# Mutations in a minibinder against the KCTD7 BTB domain

The target is the BTB domain of human BTB/POZ domain-containing protein KCTD7.

Target sequence: EVVPLNIGGAHFTTRLSTLRCYEDTMLAAMFSGRHYIPTDSEGRYFIDRDGTHFGDVLNFLRSGDLPPRERVRAVYKEAQYYAIGPLLEQLENMQPLKG

Starting binder sequence: MSKTRKVLEILRRNFSEYGDDDISDAERVVDRSGPDSDEARREVRNLTRKFLKKLRREENPNPTDIILLQFLLELLQ

The predicted pose of the binder on its target:
């Protein structure tokens, strides 16, 4: 199943299985079928968040790819919101977050 | 990081306007009792529930914020 997304004006298209691949995430819960998510005028599921780095989140869910160092903090902020534990753990082991 | 500390961090980053002092108070309980203790879990769960109630009273609450707070309550069960 293909899911059209609008994250703060940034458009993405991905598979439902990508969004749900880690079951214990807020992102998976959003697309579980038990929650209402409003749509924009074009029928895309709308999430009122900064979408600039959502592509990095999706790439992690798709293939385990991590962002470059300069985007780590921004991606971490969104990974916290969507409660993506596996991504948070990987980013915490990268500069600048690794102490 | 423990579940209680992860939740508090999310609350501070995204919901601090609902009670920064309450978040700090909960952090002190977590520090005192240990992040994996039943006391810490109850304290953070009660705070999360309080913030969810405040969000639901808003005129036009962000529905994904509601889903997030509900998810955090389940995480802390």
């Amino acid at each position: 199943e293909v899911v059209p997304l609008n994250i703060g004006g940034a458009h993405f298209t991905t598979r439902l299985s990508t969004l749900r691949c880690y079951e214990d995430t807020m992102l998976a819960a959003m697309f579980s079928g038990r929650h209402y998510i409003p749509t924009d005028s074009e029928g895309r599921y709308f999430i009122d968040r900064d979408g600039t780095h959502f592509g990095d989140v999706l790439n992690f869910l798709r293939s385990g790819d991590l962002p470059p160092r300069e985007r780590v903090r921004a991606v971490y902020k969104e990974a916290q919101y969507y409660a993506i534990g596996p991504l948070l753990e990987q980013l915490e082991n990268m500069q600048p977050l690794k102490g | 990081m423990s579940k209680t500390r992860k939740v508090l961090e999310i609350l501070r980053r995204n919901f601090s306007e609902y009670g920064d002092d309450d978040i700090s108070d909960a952090e002190r309980v977590v520090d005192r009792s240990g992040p994996d203790s039943d006391e810490a879990r109850r304290e953070v769960r009660n705070l999360t529930r309080k913030f969810l109630k405040k969000l639901r009273r808003e005129e036009n609450p962000n529905p994904t914020d509601i889903i997030l707070l509900q998810f955090l309550l389940e995480l802390l069960q």

All structures and binding outcomes here come from computational prediction, not measurement.

## L to A at position 68

Introduced into this binder, L to A at position 68 is a predicted setback for binding. The binder's L68, in helix 4, rests against target M26 and Y81. Alanine still touches both, but binder T64 loses contact with target M30 and I47, while binder N14 and F15 meet target Y81. The smaller side chain probably fills this hydrophobic spot less well and lets the binder shift. The starting design remains the parent sequence.

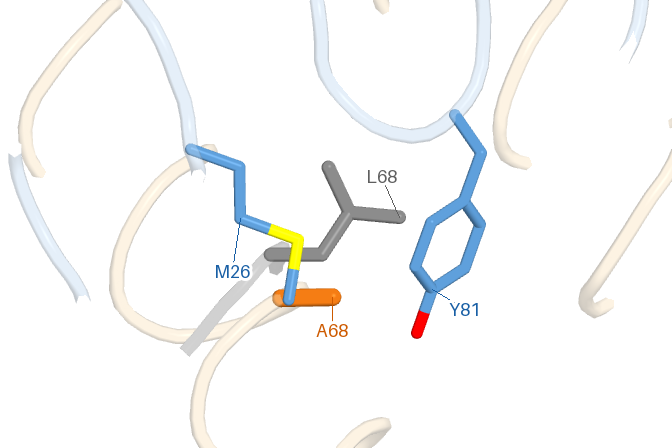
L to A at position 68, with the old side chain in gray, the new one in orange, and target M26 and Y81 in blue. Only one of the repeated predictions is pictured each time, with dashes for its possible hydrogen bonds; the description keeps to bonds found in a majority of the models.

## I to V at position 10, I to F at position 67

Once I to V at position 10 and I to F at position 67 are made, the binder is expected to grip about as tightly as the parent sequence. In helix 4, phenylalanine keeps isoleucine's contacts with target M26, M30 and H35 and adds A29. In helix 1, the shorter valine all but loses target Q80, and binder E9 and N14 lose their hydrogen bonds to the target. Gains and losses may cancel, and neither mutation is kept.

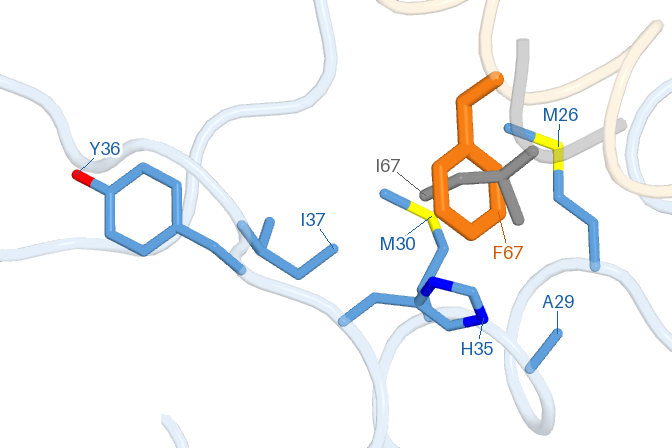
I to F at position 67, with target M26, A29, M30, H35, Y36 and I37.

## N to Y at position 62, D to Y at position 65

With N to Y at position 62 and D to Y at position 65 engineered in, the target is predicted to find the binder a far looser partner. The binder's loop residue N62 only grazes target D48, whereas tyrosine lies against it and hydrogen-bonds to it. At position 65, in helix 4, tyrosine gives up aspartate's hydrogen bonds to target Y81, leaning on that ring and bonding to target R49 instead. The lost bonds or the added bulk could be responsible, and the mutant is dropped.

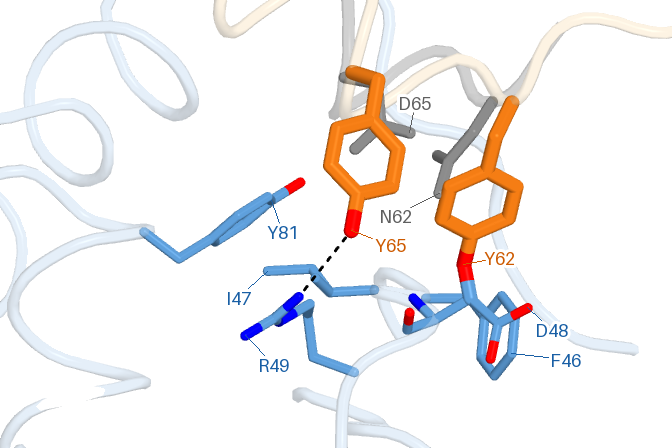
N to Y at position 62 and D to Y at position 65, with target F46, I47, D48, R49 and Y81.

## R to D at position 13, D to N at position 65

Modelled binding by the mutant with R to D at position 13 and D to N at position 65 trails that of the parent sequence. Binder R13, in helix 1, lies along target K77 and hydrogen-bonds to Q80, while the short aspartate scarcely reaches Q80. Binder N65 retains a hydrogen bond to target Y81 but loses the one made through its backbone. Either loss could matter, and neither mutation is carried forward.

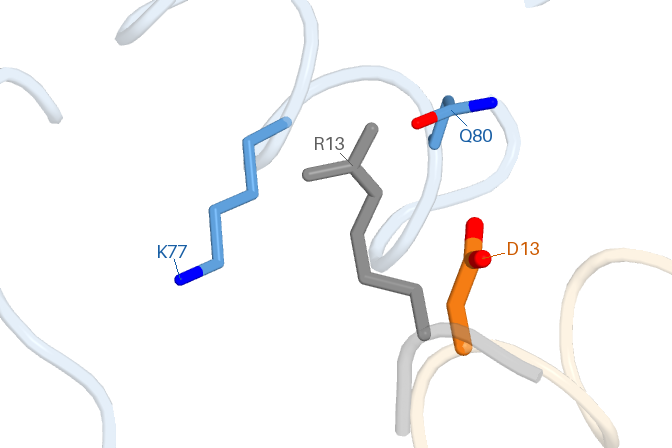
R to D at position 13, with target K77 and Q80.

## D to E at position 20, L to A at position 68

The computed outcome of D to E at position 20 with L to A at position 68 is a less stable complex. Position 20, in helix 2, has no lasting contact with the target in either form. Binder A68 still touches target M26 and Y81, and binder T64 again leaves target M30 and I47. The resemblance to the single mutant points to the alanine, and the parent sequence stands.

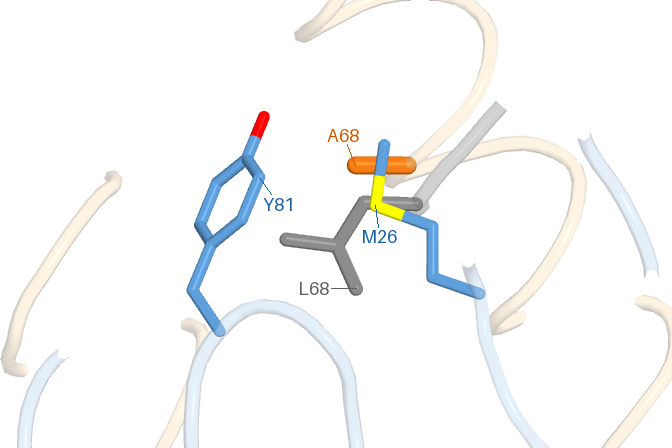
L to A at position 68, with target M26 and Y81.

## L to I at position 68, Q to N at position 70

Introduced together, L to I at position 68 and Q to N at position 70 are a large setback for predicted binding. In the parent sequence, L68 sits on target M26 and Y81, and Q70 just brushes target H35. The mutant cannot be placed reliably on the target, so no new contacts explain the result. Both replacements suit a helix less well than the originals, which might unsettle helix 4. Both are discarded.

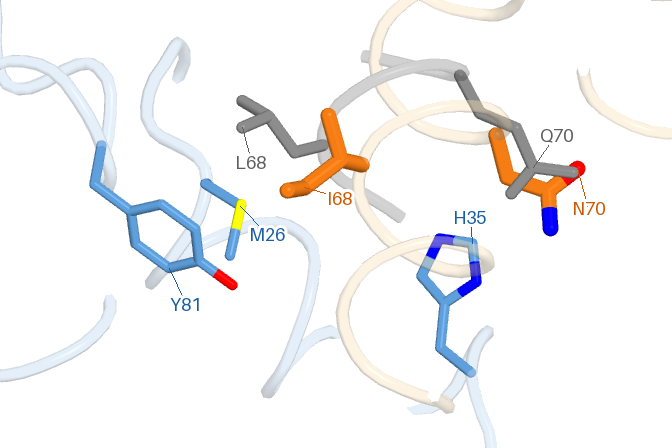
L to I at position 68 and Q to N at position 70, with target M26, H35 and Y81.

## E to R at position 17, S to A at position 33

Once E to R at position 17 and S to A at position 33 are made, the binder is predicted to grip slightly more tightly than the parent sequence. These positions, in helices 1 and 2, make no persistent contact with the target before or after, so contacts do not explain the gain. Both mutations enter the parent sequence.

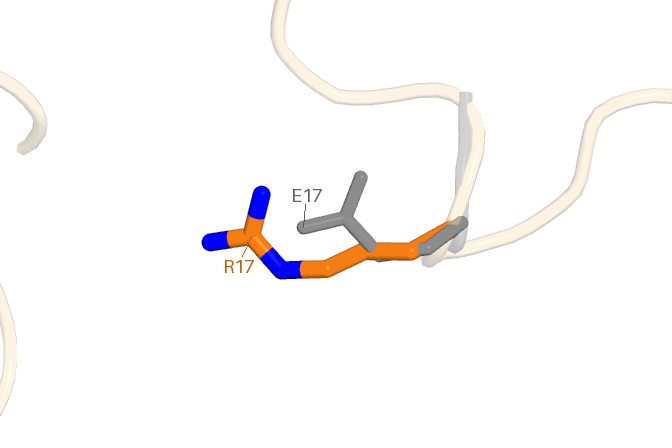
E to R at position 17, with no target residue near enough to draw.

## K to Y at position 6, L to A at position 68

If K to Y at position 6 and L to A at position 68 are engineered in, the target is expected to find the binder a looser partner. Binder K6, in helix 1, has no stable contact, whereas tyrosine lies on target Q80 and A83 and hydrogen-bonds to the Q80 backbone. Binder A68 stays against target M26 and Y81, but binder R13 lets go of target K77 and Q80. Given its earlier results, the alanine is the likelier cause. Neither mutation is retained.

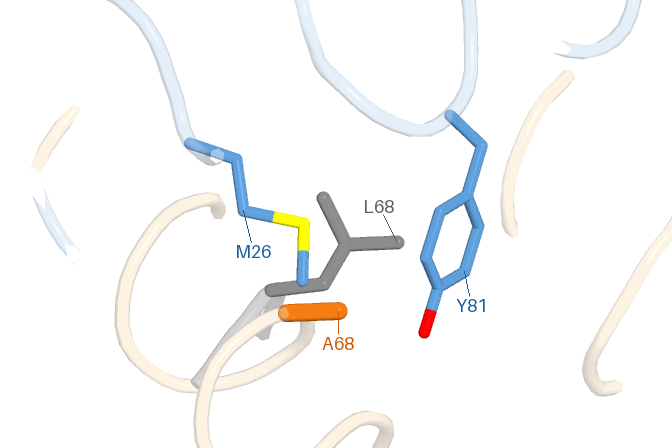
L to A at position 68, beside target M26 and Y81.

## R to E at position 13, I to F at position 67

Predicted binding by the mutant with R to E at position 13 and I to F at position 67 surpasses that of the parent sequence. Where isoleucine touches target M30 and H35, the aromatic ring also covers M26, A29 and I37. Glutamate gives up arginine's hold on target K77 and Q80, while binder K3 gains a salt bridge to target D24 and binder N62 engages target D48. Broader hydrophobic contact plausibly helps, although the earlier F67 mutant is neutral and neither mutation is tested alone. Both are carried forward.

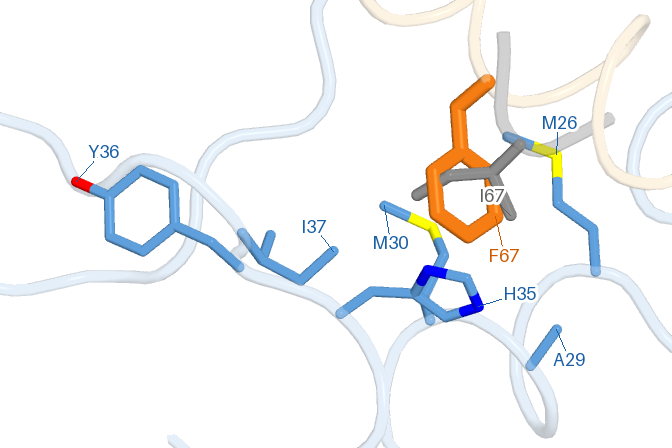
I to F at position 67, among target M26, A29, M30, H35, Y36 and I37.

## D to E at position 25

The modelled outcome of D to E at position 25 is a complex of about the same stability. Neither acidic side chain engages the target from this spot in binder helix 2, which fits the result. The parent sequence keeps aspartate.

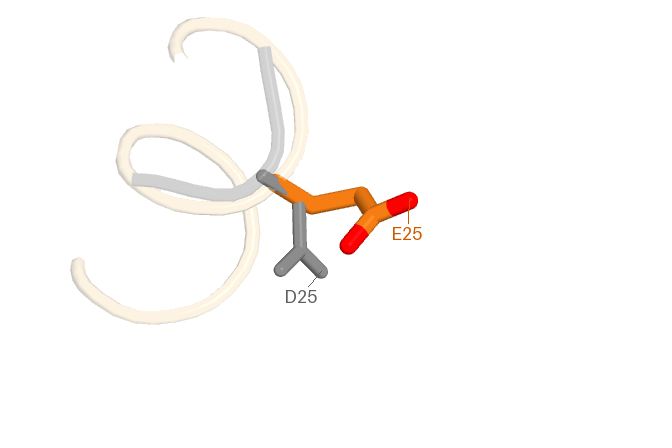
D to E at position 25, with no target residue close enough to show.

## L to A at position 68

Introduced into the current parent sequence, L to A at position 68 is a neutral change for predicted binding. Alanine, like leucine, touches target M26 and Y81. Binder N14 regains its hydrogen bond to target R49 and binder F15 meets target Y81, while binder K3 loses its salt bridge. The neighboring F67, which also covers target M26, may now make leucine's bulk less necessary. L68 stays.

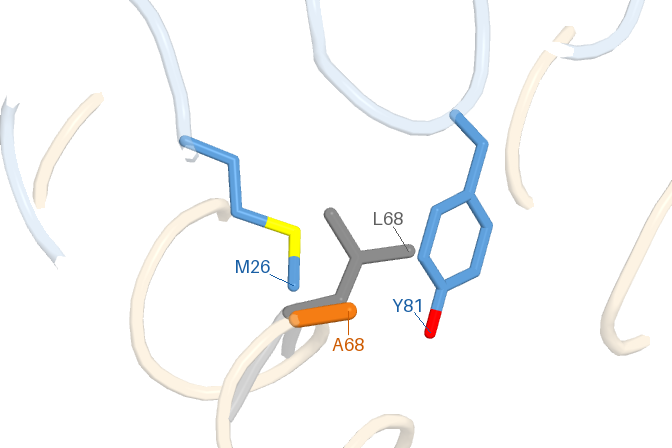
L to A at position 68, next to target M26 and Y81.

## E to N at position 9

Once E to N at position 9 is made, the binder is expected to grip more tightly than the parent sequence. Glutamate, in helix 1, hydrogen-bonds to target Q80, whereas asparagine hardly touches it, so the contacts do not account for the gain. Removing a negative charge may help, since binder E9 comes close to target E92 in two earlier mutants. N9 joins the parent sequence.

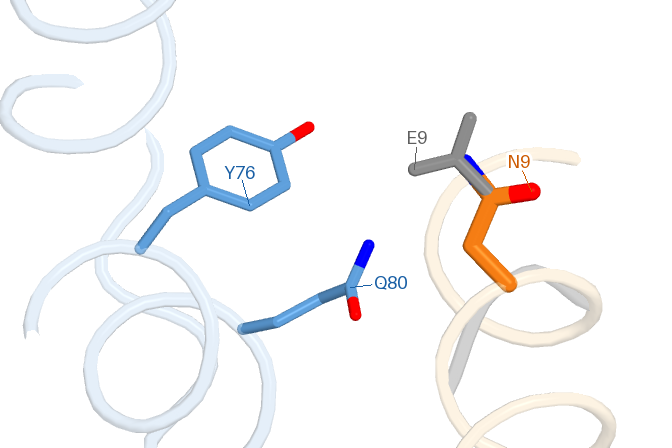
E to N at position 9, with target Y76 and Q80.

## K to R at position 3, K to Y at position 6

With K to R at position 3 and K to Y at position 6 engineered into helix 1, the target is predicted to find the binder a looser partner. Arginine preserves the salt bridge to target D24. Binder K6 only skims target G85, while tyrosine rests on target Q80 and A83 and hydrogen-bonds to their backbones. Binder L75 loses contact with target D24, perhaps displaced by the arginine, but the contacts give no clear explanation. The mutant is set aside.

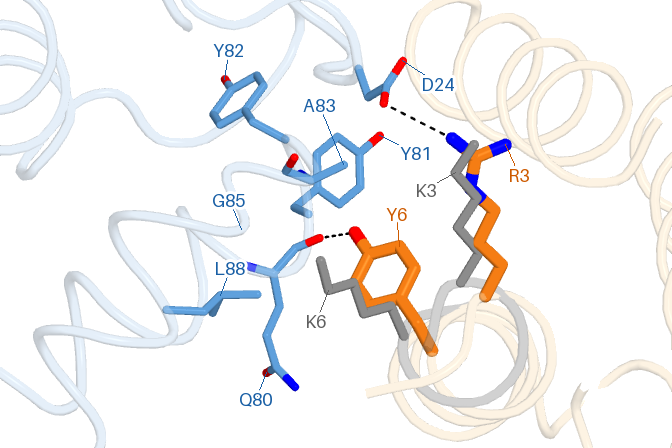
K to R at position 3 and K to Y at position 6, with target residues including D24, Q80, A83 and G85.

## K to Y at position 6, I to V at position 10

Computed binding by the mutant with K to Y at position 6 and I to V at position 10 slightly surpasses that of the parent sequence. Tyrosine again rests on target Q80 and A83, bonds to their backbones, and now reaches target L88. Valine keeps isoleucine's contact with target Q80. Binder E13 gains a salt bridge to target K77, although binder K3, F71 and L75 leave target D24. The smaller valine, one helical turn away, may give the ring room to settle. Both mutations are kept.

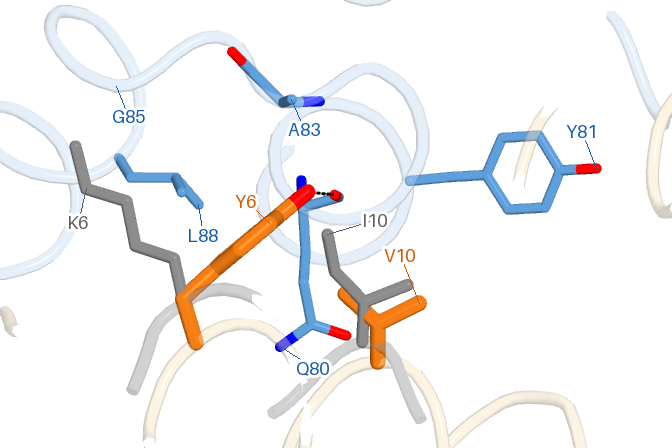
K to Y at position 6 and I to V at position 10, with target Q80, Y81, A83, G85 and L88.

## The combined mutations

The best design carries Y6, N9, V10, E13, R17, A33 and F67. It is predicted to bind far better than the starting sequence, with a confidently modelled interface.

Final binder sequence: MSKTRYVLNVLRENFSRYGDDDISDAERVVDRAGPDSDEARREVRNLTRKFLKKLRREENPNPTDIFLLQFLLELLQ

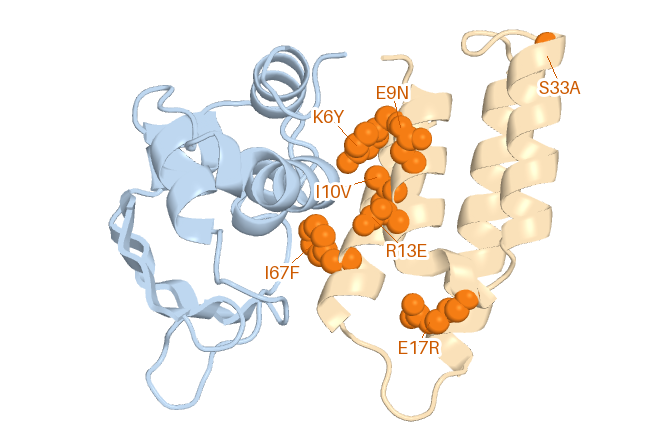
The whole final complex, with the target in pale blue, the binder in pale orange, and side chains that differ from the start as orange spheres.

## What this target wants from a binder

The predictions favor large hydrophobic side chains on binder helix 4. F67, L68 and F71 all meet target M26 and together cover target T25, A29, M30, H35, Y81 and A83. Beside them, the compact polar binder residues N62, T64 and D65 supply hydrogen bonds to target D48 and Y81. On helix 1, the favored combination is Y6 with V10 against target Q80, an uncharged N9, and E13 paired with target K77.

The predictions disfavor tyrosines at binder positions 62 and 65 together, and I68 with N70, most strongly. D13 with N65 and R3 with Y6 also lower predicted binding, and alanine at position 68 is tolerated only in the later background containing E13 and F67. Extra contacts alone are a poor guide: binder Y6 adds them in every mutant that has it, yet predicted binding improves only when V10 accompanies it.